# A nanobody against an HTH cro/C1-type protein

The target is an HTH cro/C1-type domain-containing protein from Thermoplasmata, possibly a single domain of it.

Target sequence: MTFKTPCEKIVWNLLPAIRRELAISLINKQKLSQKEVAEKLGISEAAVSRYINGKRGGLGILKNEKVKNQIDKSAKKIINGNEEIVIKETCQVCKLLQTNEILIDIA

Starting nanobody, numbered sequentially along the chain: QVQLQESGGGLVQAGGSLRLSCAASGNTRNIGASGWYRQAPGKEREFVAGIRPGLTAYADSVKGRFTISRDNAKNTVYLQMNSLKPEDTAVYYCAAQDSRTEERYWGQGTQVTVSS

In silico complex, binder last:
Amino acid sequence: MTFKTPCEKIVWNLLPAIRRELAISLINKQKLSQKEVAEKLGISEAAVSRYINGKRGGLGILKNEKVKNQIDKSAKKIINGNEEIVIKETCQVCKLLQTNEILIDIA
Amino acid sequence: QVQLQESGGGLVQAGGSLRLSCAASGNTRNIGASGWYRQAPGKEREFVAGIRPGLTAYADSVKGRFTISRDNAKNTVYLQMNSLKPEDTAVYYCAAQDSRTEERYWGQGTQVTVSS
Repeated sequence: MTFKTPCEKIVWNLLPAIRRELAISLINKQKLSQKEVAEKLGISEAAVSRYINGKRGGLGILKNEKVKNQIDKSAKKIINGNEEIVIKETCQVCKLLQTNEILIDIA
Repeated sequence: QVQLQESGGGLVQAGGSLRLSCAASGNTRNIGASGWYRQAPGKEREFVAGIRPGLTAYADSVKGRFTISRDNAKNTVYLQMNSLKPEDTAVYYCAAQDSRTEERYWGQGTQVTVSS
């Protein structure tokens, strides 16, 4: 069994992990349909379905309480936002992970 | 839907430098992450370096010697390889991931050979 390195996981899986958690928050807490989530996040419906119907636990980014809270806050802003808001909020989550060196822990 | 083409490989003496290029063509609008892997004879393919907006990452074995960069206007990712060692000898593969579908694409590879 070959393990992927922490560096590899961060590069390839970070954005999908953030989007997965945003999608789950939008569906479970903001009650959007999978189609609405796909439209709001600018991802395919297949990707949304994979997030919702897949195993729990992406990169474990919700282990950190600041990240958990930011995901839910960002999801609320995305509901009434445009593409620029989605980009801004996704970047905020990414910066939070990088600035606090949380990426080392989840890799 | 996305094609990746590596170039810049070749034969170089130990201590030398090479710069690999990975040009992307096709439907590249949503490429969100790119990277380099390598595979030496008889070994598994291993991660070398990766890049996404605001983040670069390197395998420990190349950190400080290799630098990944991206030119968005040219849809090209580079790997600057300095202080090359014989153990860097491998076929180097470019990879990219579509941020919308999460589909990953691979190049055909370019040979790098480092002689002692």

All structures and binding outcomes here are computed predictions, not measurements.

## CDR3 and the neighbouring loops

The first mutant, combining S34M in CDR1 with R100I in CDR3, was predicted to bind more weakly than the starting design. Binder S34 had only grazed target V11 and W12, while R100 had rested against target I43. The mutant could not be docked reliably, and neither edit can be blamed alone.

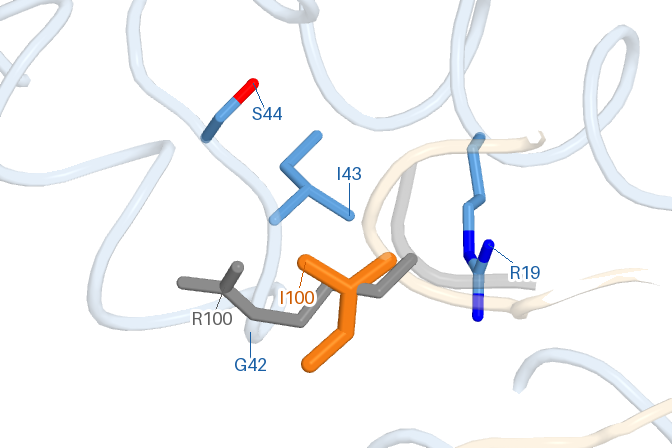
R100I near target R19, G42, I43 and S44, with the old side chain gray, the new one orange and the target's residues blue. Here and below, any dashes link polar atoms that lie close in one sampled model; only those that persist from model to model count as bonds in the text.

With R52L in CDR2 and R100K, the nanobody was predicted to bind more tightly, and this became the best design so far. Leucine traded the arginine's hydrogen bond to the target V11 backbone for nonpolar contact with V11 and L15, plausibly a better match for that greasy surface. Lysine kept target I43 and added a hydrogen bond to the G42 backbone. Binder E102 also switched its salt bridge from target R50 to R20. The credit cannot be divided between the edits.

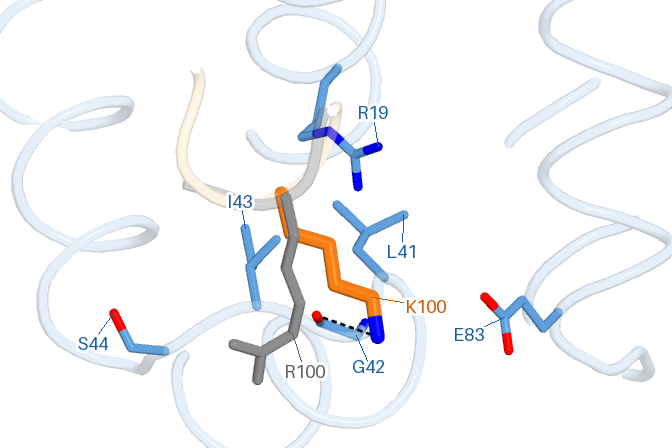
R100K beside target G42, I43 and E83.

G50S, at the base of CDR2, was predicted to bind far more weakly and was dropped. The glycine had hardly touched target V11, yet serine left no trustworthy pose. There may be no room for a side chain here.

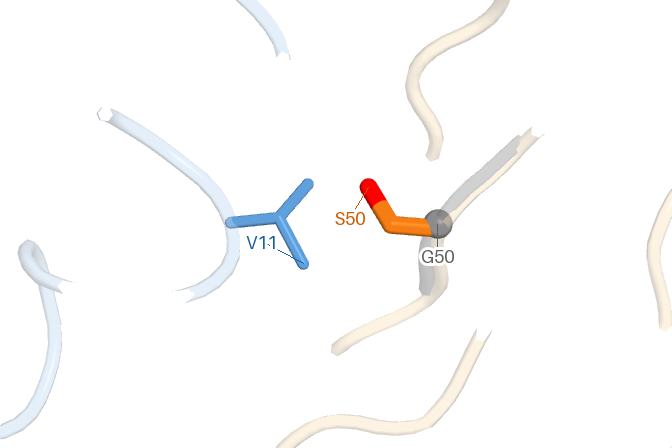
G50S laid onto the earlier design's pose, near target V11.

The CDR3 mutant S99I was predicted to bind more tightly and was carried forward. Serine had offered only a backbone hydrogen bond to target R19. Isoleucine preserved it and also lay against target L15 and R19, probably burying more nonpolar surface. Elsewhere, binder E44 gained a salt bridge to target K4.

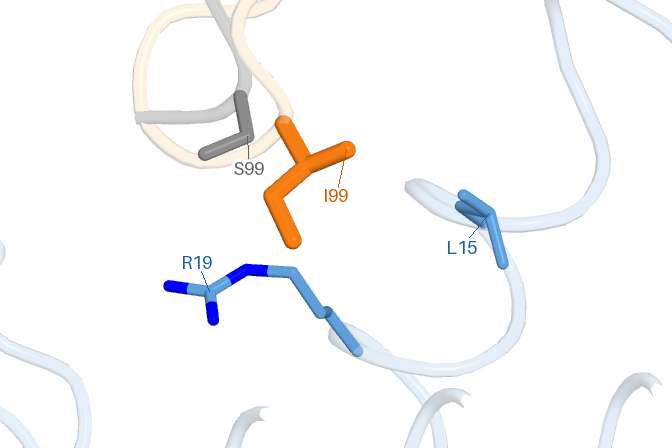
S99I with target L15 and R19.

## Around target W12 and the G42 loop

A33N in CDR1 left predicted binding about unchanged and was not kept. Alanine had touched target V11 and W12, whereas asparagine hydrogen-bonded to the V11 backbone and touched W12 and L15. The new bond may only have repaid the cost of taking an amide out of water.

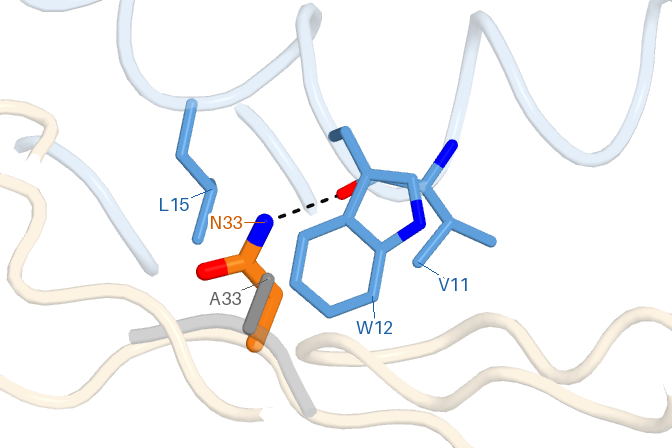
A33N with target V11, W12 and L15.

K100S was predicted to bind more weakly, so lysine stayed. Serine retained the hydrogen bond to the target G42 backbone, but lost the close fit against G42 and I43 and the salt bridge that lysine by then made with target E83. Reach and positive charge both seem useful at this CDR3 position.

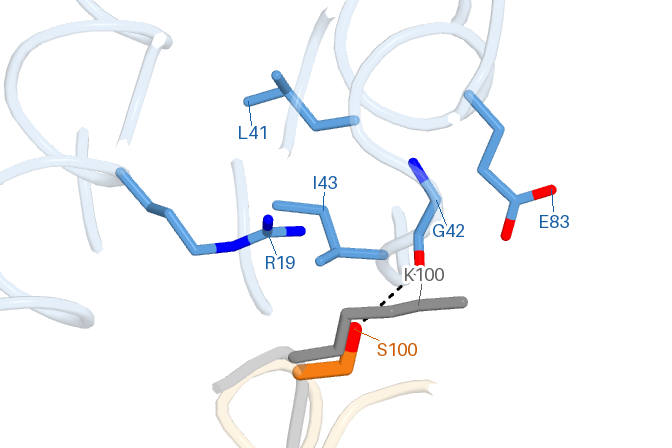
K100S near target G42, I43 and E83.

A mutant pairing G35W in CDR1 with E102M in CDR3 was predicted to bind far more weakly and was discarded. Binder G35 had sat at the edge of target W12, and E102 had touched target P16 and paired with R20. No reliable pose emerged. Crowding by tryptophan, loss of the charge, or both could be responsible.

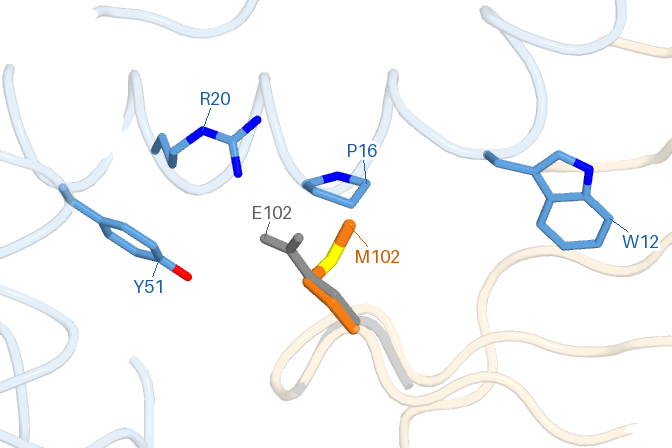
E102M laid onto the earlier design's pose, near target W12, P16, R20 and Y51.

I51L in CDR2 and A96R in CDR3 together made no real difference to predicted binding and were left behind. Before and after, these residues only brushed target V11 and W12, respectively. Their side chains probably point away from the interface.

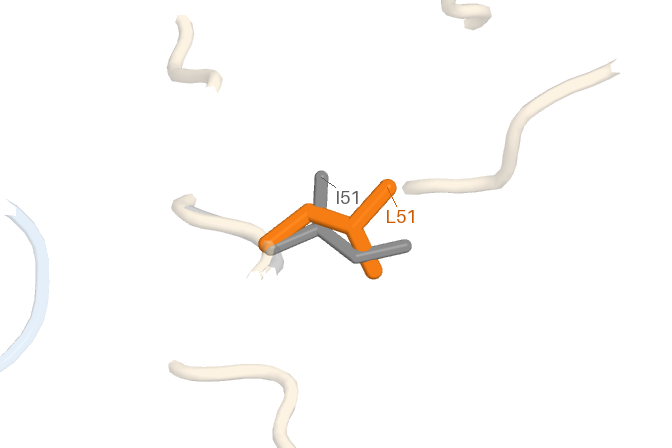
I51L, with no target residue close enough to be drawn.

The CDR3 mutant Q97F was predicted to bind far more weakly, and glutamine remained. It had both leaned on target W12 and hydrogen-bonded to its backbone. A phenyl ring cannot make that bond and is bulkier, which may explain why no dependable pose was found.

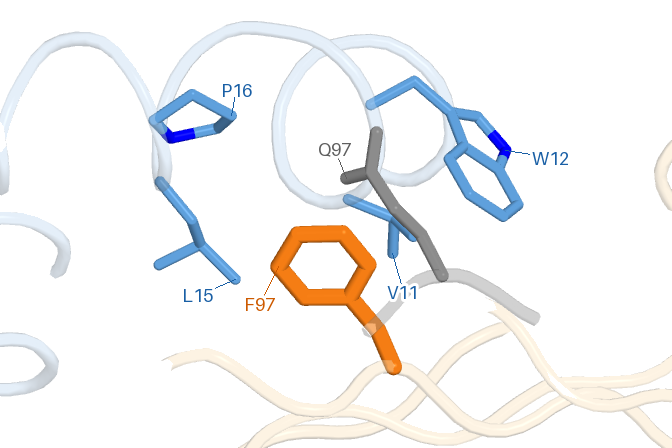
Q97F with target V11, W12, L15 and P16.

## The far end of CDR2 and the edge of W12

With A57F in CDR2, the nanobody was predicted to bind more tightly, making this the best design so far. Alanine had reached only target C7, while the ring extended over C7, I10 and V11. It seems to have covered a hydrophobic stretch of helix that a methyl group left exposed.

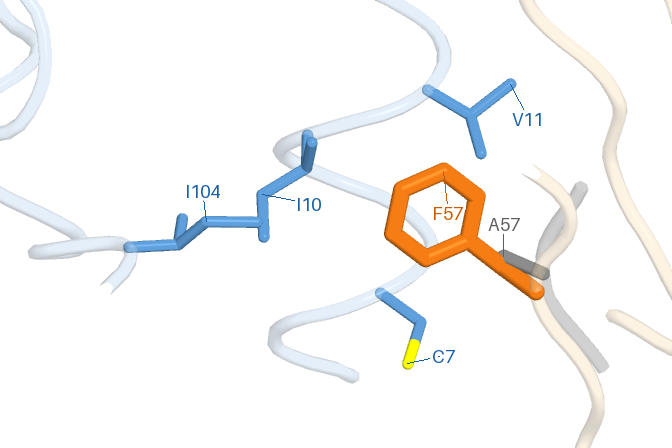
A57F with target C7, I10, V11 and I104.

Predicted binding stayed much the same with S34T in CDR1 and A96P in CDR3, and neither was adopted. Threonine, like serine, skimmed target V11 and W12, while proline lost alanine's faint contact with W12. Both positions appeared peripheral.

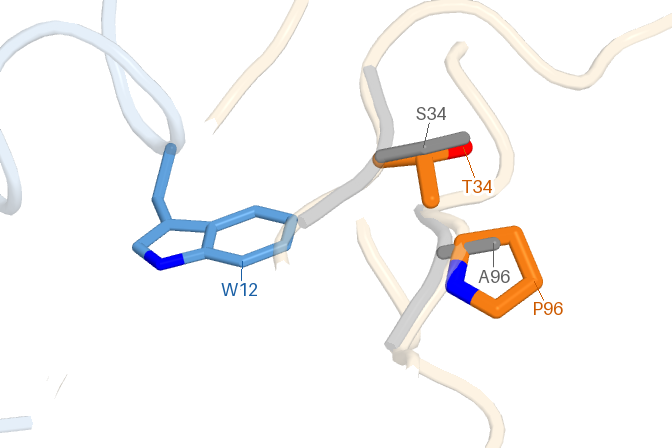
S34T and A96P near target W12.

## CDR2 between the target's helices

G54Y in CDR2 was predicted to bind more tightly and was retained. Glycine had contributed a backbone hydrogen bond to target Q98. Tyrosine kept it and settled along target C91, C94, K95 and Q98, and neighbouring binder L55 gained contact with target C94 and L103. The broad ring probably extended the buried surface along this helix.

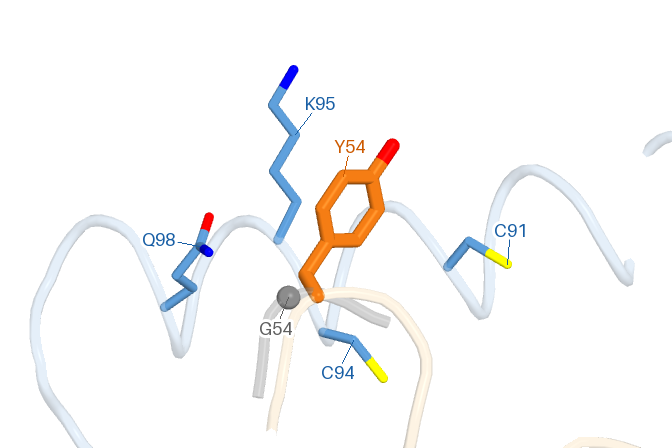
G54Y with target C91, C94, K95 and Q98.

The mutant F57W was predicted to bind far more weakly than the best design so far and was set aside. Phenylalanine had by then nestled among target C7, I10, V11 and L103, but tryptophan gave no credible pose. The larger ring may have overfilled the site.

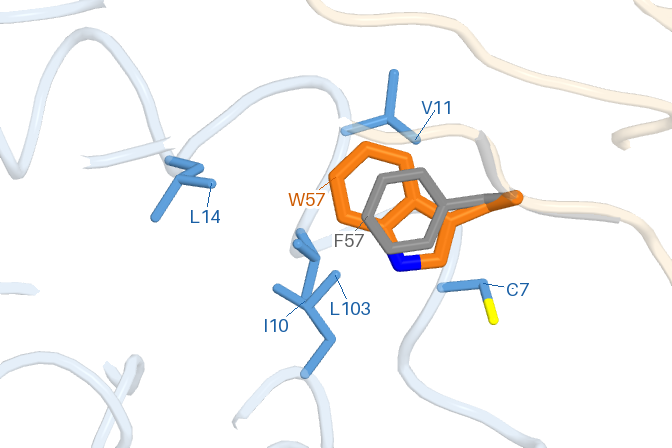
F57W laid onto the earlier design's pose, among target C7, I10, V11, L14 and L103.

Combining F57W with K100L also gave a mutant predicted to bind far more weakly, and it was not kept. This time tryptophan was placed against target C7, I10 and V11, with I104 replacing L103, but binder L52, P53 and Y54 each lost contact with part of the target. Leucine bonded to target R19 through its backbone and touched E83, giving up lysine's salt bridge and its hold on the G42 loop. Since F57W alone had fared badly, the cost of K100L is unclear.

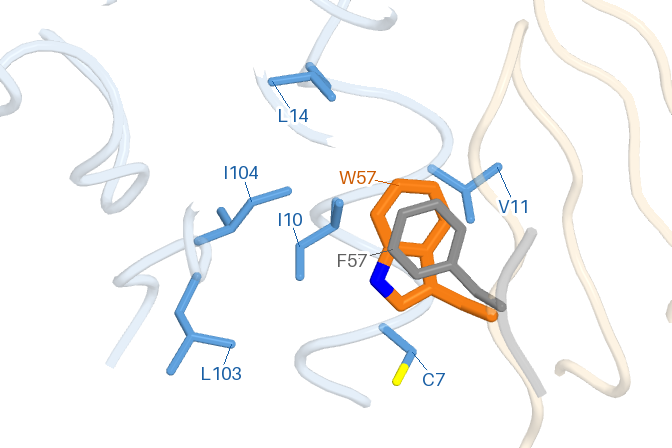
F57W with target C7, I10, V11, L14, L103 and I104.

P53T in CDR2 was predicted to bind far more weakly, so proline stayed. It had touched target L15, C91 and C94, whereas threonine reached only C91. Binder Y54 also lost C91 and its hydrogen bond to target Q98, and L55 lost target L103. Proline's rigid ring probably held the loop in shape for its neighbours.

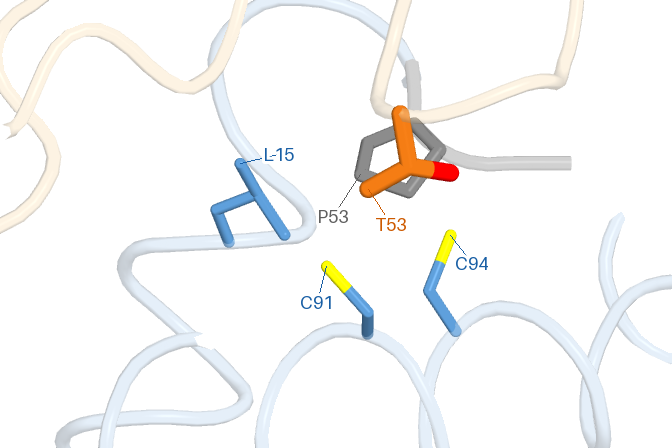
P53T with target L15, C91 and C94.

The mutant carrying L52V and Y54G was predicted to bind more weakly and was dropped. The shorter valine kept target V11 and picked up C94, but lost L14 and L15. Glycine scarcely met target K95 and Q98, and binder L55 and F57 both slipped off target L103. This fits the earlier gain from tyrosine, though valine's share is unknown.

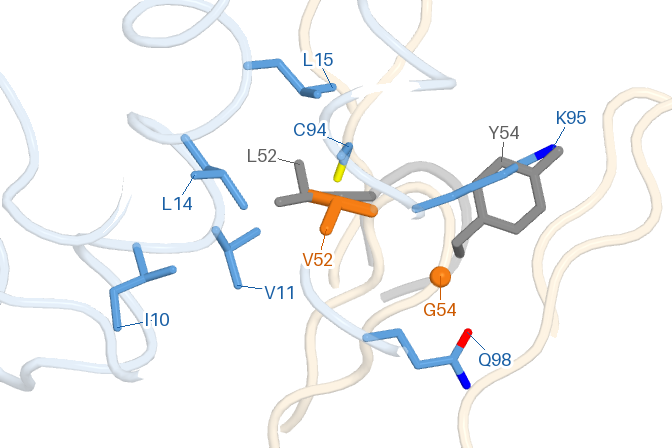
L52V and Y54G near target V11, L14, L15, C94, K95 and Q98.

With G50E, the nanobody was predicted to bind far more weakly, and the edit was rejected. Glycine's slight contact with target V11 gave way to a mutant that could not be placed reliably. Nearby target E8 might repel glutamate, but uncharged serine had also fared badly, so lack of space or a need for glycine's flexible backbone is the likelier reason.

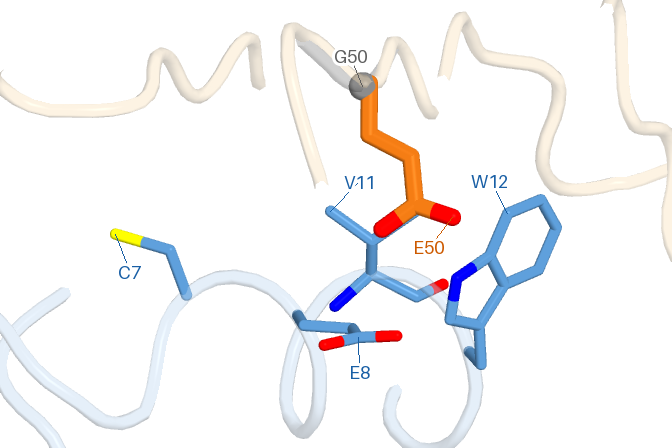
G50E laid onto the earlier design's pose, near target C7, E8, V11 and W12.

## What this target wants from a binder

The best design overall carried R52L, G54Y, A57F, S99I and R100K. It was predicted to bind far more tightly than the starting nanobody, with a confidently modelled interface.

Final sequence: QVQLQESGGGLVQAGGSLRLSCAASGNTRNIGASGWYRQAPGKEREFVAGILPYLTFYADSVKGRFTISRDNAKNTVYLQMNSLKPEDTAVYYCAAQDIKTEERYWGQGTQVTVSS

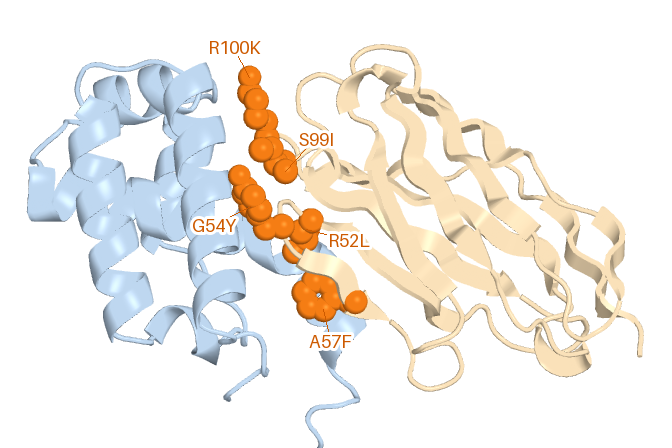
The whole final complex, with the target pale blue, the binder pale orange and side chains that differ from the start as orange spheres.

The predictions favor a largely hydrophobic CDR2. Binder L52 covered target V11, L14 and L15, a rigid P53 and an aromatic Y54 met the helix bearing target C91 and C94, and L55 and F57 reached target L103. Position 57 preferred phenylalanine to both alanine and tryptophan.

Target W12 was surrounded by binder A33, Y37, A95, Q97 and R104. Framework Y37, which was never varied, hydrogen-bonded to target E8 and W12, and position 97 favored glutamine over phenylalanine. Further along CDR3, the predictions favor a nonpolar side chain at 99 against target L15 and R19, and a long, positive one at 100 to reach the target's G42 loop and E83.

They argue against adding a side chain at binder G50, replacing P53 or Q97, enlarging F57 or shortening K100. The edits tried at 33, 51 and 96, and threonine at 34, offered no predicted gain.